# Fitting a Nanobody to a Mixed Helix-and-Loop Surface

How does a small antibody domain hold a surface that is greasy in one spot, acidic in the next and lined with small polar residues in between? That is the problem posed by this site on a DUF3806 domain-containing protein from Oceanospirillaceae. An exposed tryptophan and phenylalanine invite nonpolar contact, nearby glutamates invite positive charge, and serines and bare backbone ask for hydrogen bonds. A side chain that suits one of these neighbors may offend the next.

All structures and outcomes here were worked out by computer from modelled interfaces; none was measured at the bench.

Target sequence: MYDFKSQQNFEIWKDKIPQKIDSLKSRLGGAIDFQKSDLDVIQALGNWILESFENISDIKSSPDIWDELSCFLGEVYKAKIDGFWDINLDPNNKSDVYFSVPVVCKEPPVTCPSRTITTHISRKNPDFLIESVKKQMKRFGKL
Starting nanobody sequence: EVQLVESGGGVVQPGGSLRLSCVASRIDYIINIVAWYRQTPGNQRDWLATITRKGYTSYADSVKGRFTVSRDNAKNTVYLQMNSLRPEDTALYYCRDIVKDYWGQGTLVTVSS

The predicted pose of the binder on its target:
């Protein structure tokens, strides 16, 4: 889904995160109550994603909603751990599994929201997303 | 290039029933997650119901208990069964594939005595 050619392309992507979250809310309508706390929303999305996508190829063929879900999850990580969005575009480090993929970081190891969503689908565990957020919160003393 | 197509709208008396259908304009497109909306003139589209690929459903409070969304995957069709219709249900009804963001052109439902 992601193939950023420059730091500037990544900065433009970050600037559009609020609009992508608004688009996600429009798609989901009242099926998800975004007025609830971020953790309650993540729990509800965990269930909704497993009802909506059978396997990872289903979401990979739908990059717009995959990106929107990734933006929302990443913003939750960022807020909960006081982290920041980052990207590795170093041509001398292309072996990084997250090369050219947006991650949320405070300290290494980083968190990759787009990969967390595909892992959630492949694991078939409705609690995988919320446990992933809680694990990062515990790591940084926020839970 | 893909559009959804609604059908089944018409005129009914209060208390009556209608069944709307939603299909894809292309035979080779398998519809994904479908949401139903309605719109009255001068207003935004109101979300009514959603059905996932696996058949999990959600409803707006305004229609819960009166409307039922369902799907027949063998026919690649989603339905909205509308019972106990009221004059305030008069609207243009749309289906939307929320994964690909495809919409229909709408089907008119008029509830009047």
């Amino acid at each position: 889904m992601y193939d950023f050619k420059s730091q500037q392309n990544f900065e433009i992507w970050k600037d559009k995160i609020p609009q992508k979250i608004d688009s996600l809310k429009s798609r989901l309508g009242g099926a998800i109550d975004f007025q609830k706390s971020d953790l309650d929303v993540i729990q509800a999305l965990g269930n909704w994603i497993l009802e909506s996508f059978e396997n990872i190829s289903d979401i990979k063929s739908s990059p717009d909603i995959w990106d929107e879900l990734s933006c929302f999850l990443g913003e939750v990580y960022k807020a909960k751990i006081d982290g920041f969005w980052d990207i590795n575009l170093d041509p001398n480090n292309k072996s990084d599994v997250y090369f050219s993929v947006p991650v949320v970081c405070k300290e290494p190891p980083v968190t990759c929201p787009s990969r967390t969503i595909t892992t959630h689908i492949s694991r078939k565990n409705p609690d995988f997303l919320i446990e992933s957020v809680k694990k990062q919160m515990k790591r940084f003393g926020k839970l | 290039e893909v559009q959804l197509v609604e059908s089944g709208g018409g005129v009914v008396q209060p208390g009556g029933s209608l069944r709307l259908s939603c299909v894809a304009s292309r035979i080779d497109y398998i519809i994904n997650i479908v949401a139903w909306y309605r719109q009255t003139p001068g207003n935004q589209r109101d979300w009514l119901a959603t059905i996932t690929r696996k058949g999990y459903t959600s409803y707006a409070d305004s229609v819960k208990g009166r409307f039922t969304v369902s799907r027949d995957n063998a026919k690649n069709t989603v339905y909205l069964q509308m019972n106990s219709l009221r004059p305030e249900d008069t609207a243009l009804y749309y289906c939307r594939d929320i994964v690909k963001d495809y919409w229909g052109q709408g089907t008119l439902v008029t509830v009047s005595s």

Residues are numbered sequentially along each chain, not by an antibody scheme. In the starting model, the binder's CDR2 faces the target's Glu51 and Glu54, with Lys54 reaching both. Its CDR3 runs along the target's Arg27 and Ser61. Ile33, in CDR1, packs against the target's Trp48 and Ser52, and the framework's Trp47 covers the target's Gly29, Gly30 and Ala31.

1. What happens if CDR1 and CDR2 change together, through I33K and K54R? The pair is predicted to be severely damaging, so the start remains the best design so far. Ile33 had packed on the target's Trp48 and Ser52, while Lys54 bonded to the backbone of Leu50 and paired with Glu54. The model finds no reliable arrangement for the variant, so its new contacts cannot be read. One inference is that a charge at position 33 sits poorly against Trp48.

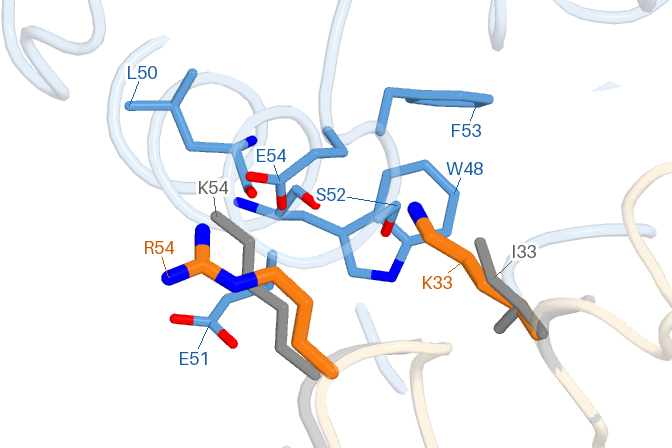
Close-up of I33K and K54R laid onto the earlier design's pose, with old side chains gray, new ones orange, and target residues including Trp48, Glu51, Ser52 and Glu54 blue. These views use one predicted model apiece and draw its polar contacts as dashes; the discussion ignores those that don't recur across predictions.

2. What if position 33 becomes polar but uncharged, with I33N, alongside R53M in CDR2? This version ranks better and becomes the best design so far. Asn33 hydrogen-bonds to the target's Ser52, a likely reason for the gain, since both side chains are polar. Arg53 gives up a salt bridge with the target's Asp58, and Met53 makes only light contact with Glu51. The binder's Val99 also now packs on the target's Phe53. The two edits arrived together, so neither can claim the credit.

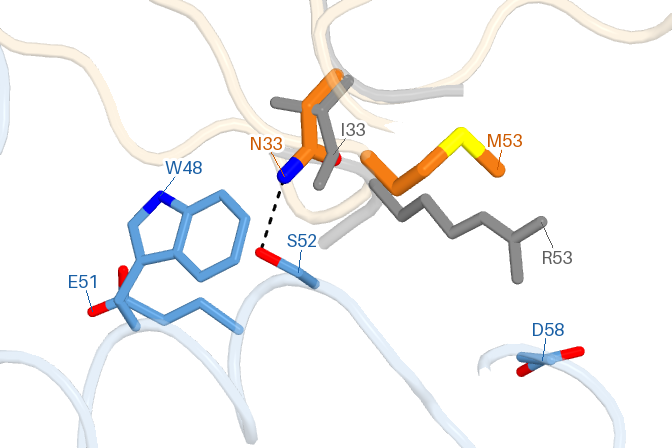
Close-up of I33N and R53M with the target's Trp48, Glu51, Ser52 and Asp58.

3. Can the design take T52D in CDR2 with R96Q and D101G in CDR3? Computed binding goes down sharply, and the three edits are dropped. Thr52 had packed on the target's Glu51, Arg96 had bonded to Ser26 and packed on Arg27, and Asp101 had also packed on Arg27. No trustworthy pose emerges for the variant. Asp52 would bring a negative charge close to Glu51, which may contribute, but the round cannot separate the three.

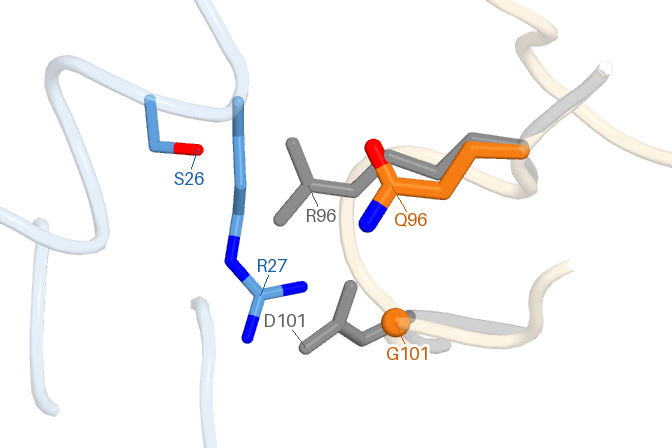
Close-up of R96Q and D101G laid onto the earlier design's pose, with the target's Ser26 and Arg27.

4. Is one positive side chain as good as another at position 96 in CDR3, as R96K would test? Here the lysine ranks worse, and Arg96 stays. The arginine side chain had bonded to both the backbone and the side chain of the target's Ser26; Lys96 only grazes Arg27. Asp101 gains a salt bridge with Arg27 but lies near the target's Asp64, which carries the same charge. The lost bonds to Ser26 are a plausible cost in this version of the design.

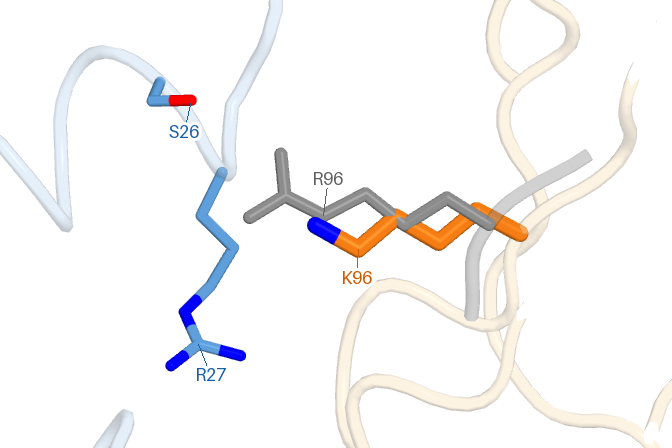
Close-up of R96K with the target's Ser26 and Arg27.

5. What do N32Q in CDR1 and K54R in CDR2 do as a pair? They are predicted to be tolerated, ranking about level with the best design so far, which is kept. Asn32 had made slight contact with the target's Ser52, and Gln32 makes no lasting contact. Arg54 still packs on Glu51 but loses the bond to Leu50's backbone and the salt bridge with Glu54. A new bond from the binder's Lys100 to the target's Ser62 may offset this, though that is only an inference.

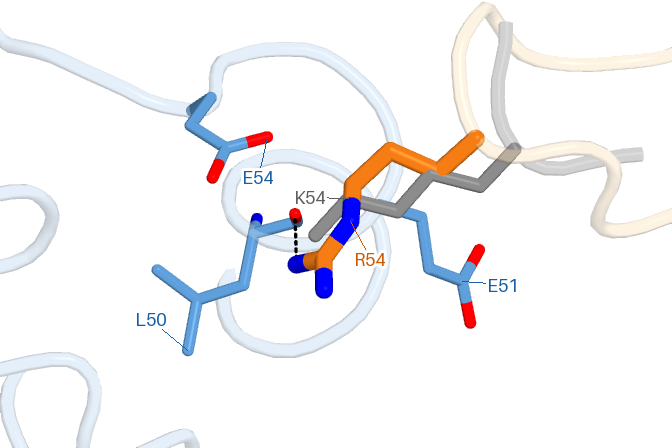
Close-up of K54R with the target's Leu50, Glu51 and Glu54.

6. Does T57A matter, at a CDR2 position that does not meet the target? In silico it performs about the same, and it is not carried forward. Neither Thr57 nor Ala57 has a steady contact with the target, which fits the flat result. The one recorded gain lies elsewhere, where Lys100 bonds to the target's Ser62.

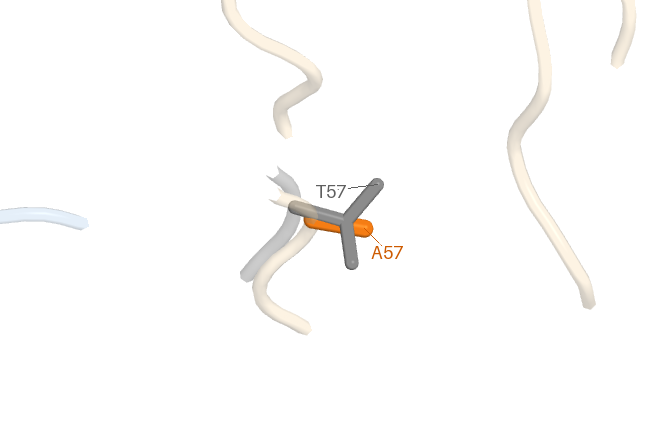
Close-up of T57A, with no target residue close enough to be drawn.

7. Would larger side chains help, with N33E in CDR1 and V99W in CDR3? The pair underperforms in silico, so both edits are set aside. Glu33 bonds to the target's Trp48 and Ser52, and Trp99 spreads over Phe53, Asp58 and Ile65. Yet position 99 loses its backbone hydrogen bond to the target's Arg27, and Asp101 no longer packs there. The bulk of Trp99 may have cost that backbone bond; the share owed to Glu33 is unknown.

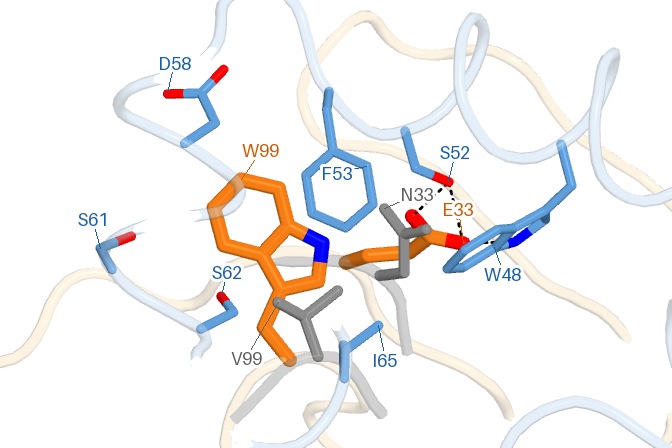
Close-up of N33E and V99W with target residues including Trp48, Ser52, Phe53, Asp58 and Ile65.

8. What if CDR2 gains more positive charge through T52K and Y56R, while CDR3 takes K100Q? Computed binding falls by a wide margin, and the best design so far is unchanged. On paper the contacts look rich: Lys52 and Arg56 each form a salt bridge with the target's Glu51, Lys52 also reaches Trp48, and Gln100 bonds to Ser61's backbone and to Ser62. Asn33, however, stops packing on Ser52. Perhaps two positive charges crowding around one acid repel each other, but the contacts alone do not settle it.

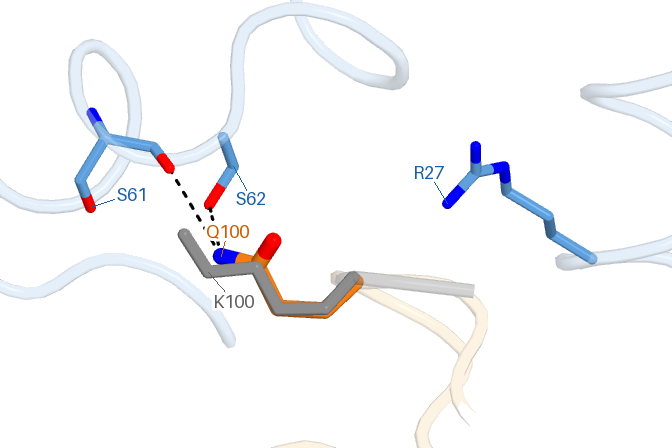
Close-up of K100Q with the target's Arg27, Ser61 and Ser62.

9. And if position 52 turns nonpolar, with T52L alone? This edit is predicted to be strongly advantageous, and it gives a new best design so far. Thr52 had packed only on the target's Glu51; Leu52 packs on Trp48 as well. Asn33 moves its bond from Ser52's side chain to its backbone, and Met53 now pairs backbone to backbone with Glu51 and packs on Ser52. Asp101's packing on Arg27 is lost. The likely reason is that a larger, nonpolar side chain suits the face of Trp48.

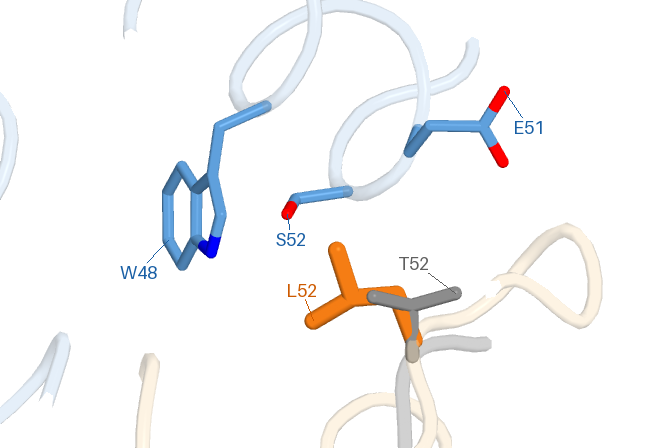
Close-up of T52L with the target's Trp48, Glu51 and Ser52.

10. How does the design respond to G55I in CDR2 with V99L and K100H in CDR3? It ranks far worse, and none of the three is kept. Gly55 had only brushed the target's Glu51. Val99 had bonded through its backbone to Arg27 and packed on Phe53, while Lys100's side chain had held Ser61's backbone and Ser62. The variant has no dependable pose. Isoleucine's bulk in place of glycine could be to blame, but nothing here isolates it.

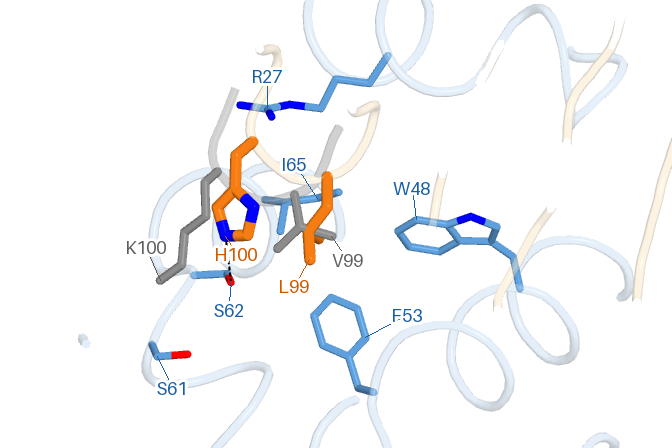
Close-up of V99L and K100H with target residues including Arg27, Phe53, Ser61 and Ser62.

11. Can tyrosines widen the contact, through S58Y in CDR2 and V99Y in CDR3, together with K100N? The prediction is heavily damaging, and the trio is rejected. Tyr58 packs on the target's Ala31 and Trp48 and bonds to Glu51; Tyr99 packs on Phe53 and Asp58. Meanwhile Leu52 loses Trp48, Asn33 loses Ser52, position 99 loses its backbone bond to Arg27, and Asn100 keeps Ser62 but not Ser61. Bulky Tyr58 may be displacing Leu52 from Trp48, though the edits cannot be told apart.

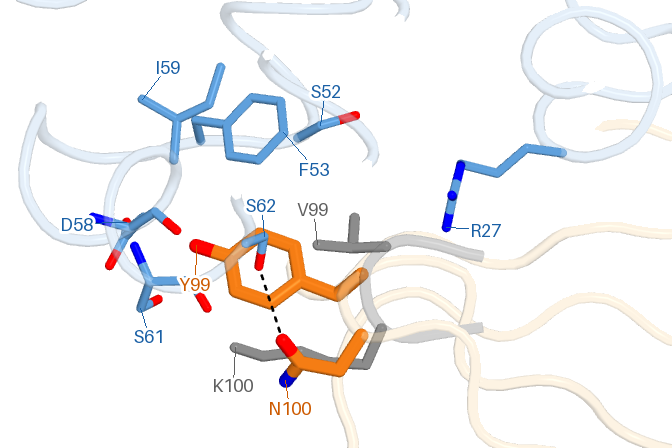
Close-up of V99Y and K100N with target residues including Arg27, Phe53, Asp58, Ser61 and Ser62.

12. Does T57A behave the same now that Leu52 is in place? This time it ranks far worse, and Thr57 stays. Position 57 still touches nothing on the target before or after. Even so, Met53 loses its backbone pairing with the target's Glu51 and its packing on Ser52, and Asn33's bond shifts from Ser52's backbone back to its side chain. Those losses match the drop, but the contacts do not explain how so distant an edit causes them.

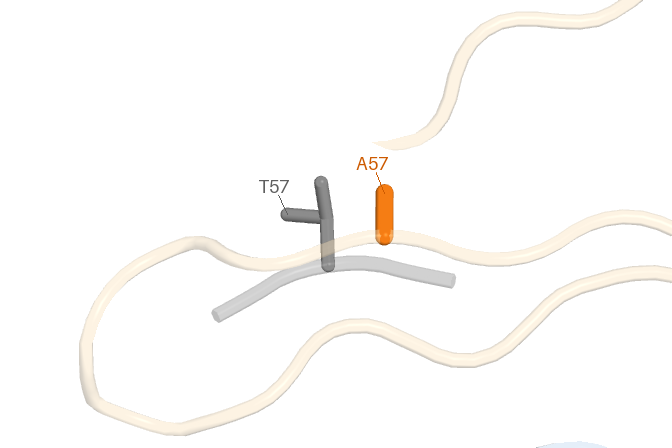
Close-up of T57A in the Leu52 design, with no target residue close enough to be drawn.

13. What does V99W do on its own? By itself it is predicted to be badly damaging, and Val99 is retained. The valine had bonded through its backbone to the target's Arg27 and packed on Phe53. With Trp99 the model reaches no convincing pose, so its contacts remain unknown. The ring's size is the simplest suspect.

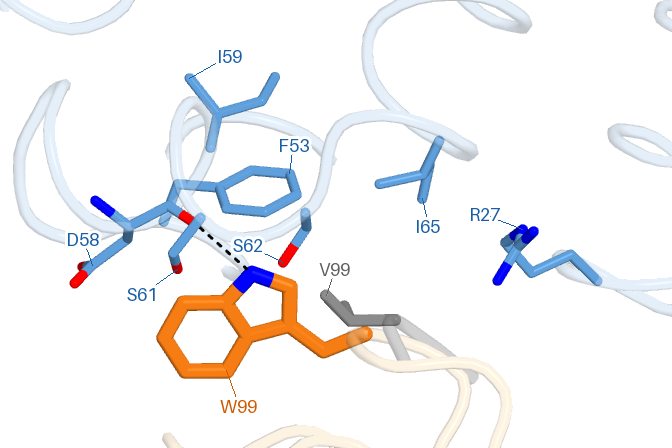
Close-up of V99W with target residues including Arg27, Phe53, Asp58 and Ile65.

14. Is I30P, in CDR1, of any consequence? The computed ranking hardly moves, and the best design so far keeps Ile30. Neither residue has a steady contact with the target, which agrees with a neutral result.

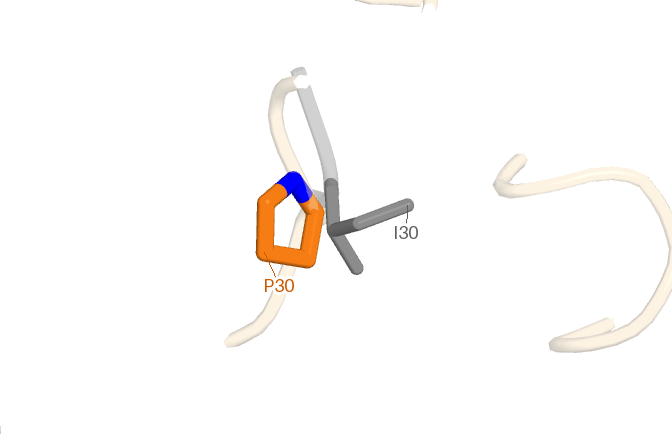
Close-up of I30P, with no target residue close enough to be drawn.

15. What if I30P, T57A and R96K are combined? Together they outperform the best design so far in silico, and all three are carried forward. Positions 30 and 57 still make no steady target contact. Arg96 had bonded to the target's Ser26 and packed on Arg27; Lys96 instead bonds to Arg27's backbone. That is no obvious improvement. On this same background I30P alone was neutral and T57A alone was harmful, while R96K alone was tried only before Leu52 arrived. The gain belongs to the combination, and the contacts leave it unexplained.

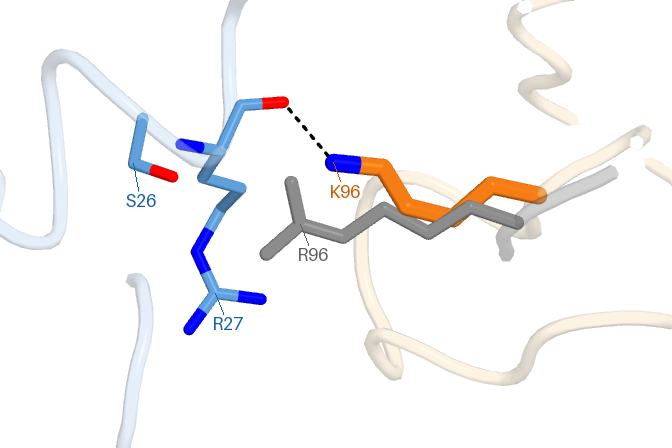
Close-up of R96K with the target's Ser26 and Arg27.

16. What follows from L52T and K54R, both in CDR2? Computed binding drops steeply, and the edits are discarded. Leu52 had packed on the target's Trp48 and Glu51; Lys54 had bonded to Leu50's backbone and paired with Glu54. No reliable pose replaces them. Threonine is smaller and more polar, so lost nonpolar contact with Trp48 is a reasonable inference, although K54R may share the blame.

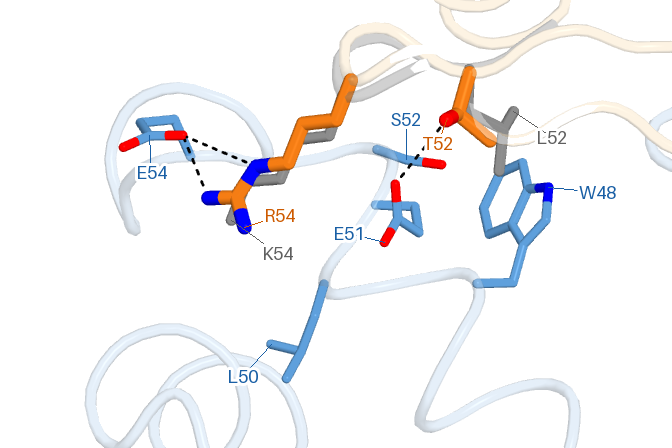
Close-up of L52T and K54R with target residues including Trp48, Leu50, Glu51 and Glu54.

The best design overall is therefore the one from round 15, carrying I30P, I33N, T52L, R53M, T57A and R96K. It is predicted to rank far better than the start.

Final nanobody sequence: EVQLVESGGGVVQPGGSLRLSCVASRIDYPINNVAWYRQTPGNQRDWLATILMKGYASYADSVKGRFTVSRDNAKNTVYLQMNSLRPEDTALYYCKDIVKDYWGQGTLVTVSS

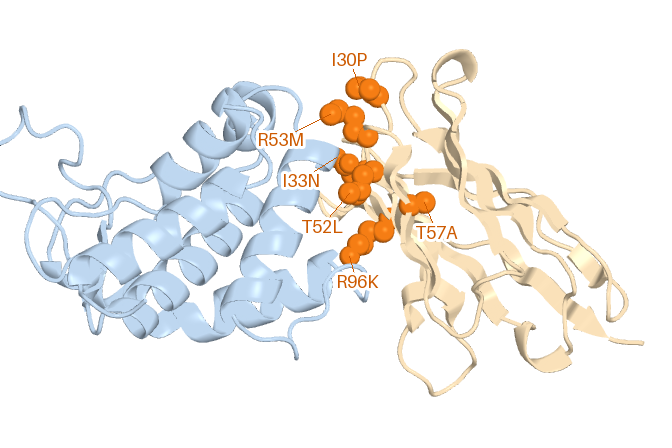
The whole final complex, with the target pale blue, the binder pale orange, and the side chains that differ from the start shown as orange spheres.

What does this target want from a binder? The predictions favor a nonpolar side chain at position 52, where leucine meets the target's Trp48 and Glu51; this is the clearest lesson, because T52L was tested alone. Aspartate and lysine there appeared only in losing combinations, and lysine reached Trp48 too, so touching that residue is not enough.

Position 33 seems to want a small, neutral, polar residue for the target's Ser52. Asparagine arrived with Met53, so the two share credit, and both charged replacements fell in mixed rounds. At position 54, lysine serves Leu50's backbone and the acids Glu51 and Glu54; arginine was tolerated once but featured in two steep losses, never alone.

In CDR3, position 99 favors compact valine, which keeps a backbone bond to Arg27 and packs on Phe53. Tryptophan failed there alone, and leucine and tyrosine failed in company. Lys100 holds Ser61 and Ser62, and its replacements were never tested singly. Position 96 accepts arginine or lysine depending on the rest of the design. Trp47, over the glycines and Ala31, and Ile98, on Arg27 and Trp48, were never varied, so they are best kept.

The things to avoid are charge at positions 33 and 52, bulky rings at 99, and the assumption that more contacts mean a better ranking. Position 57 adds a caution: an edit that touches nothing can still matter, so it is worth retesting whenever its surroundings change.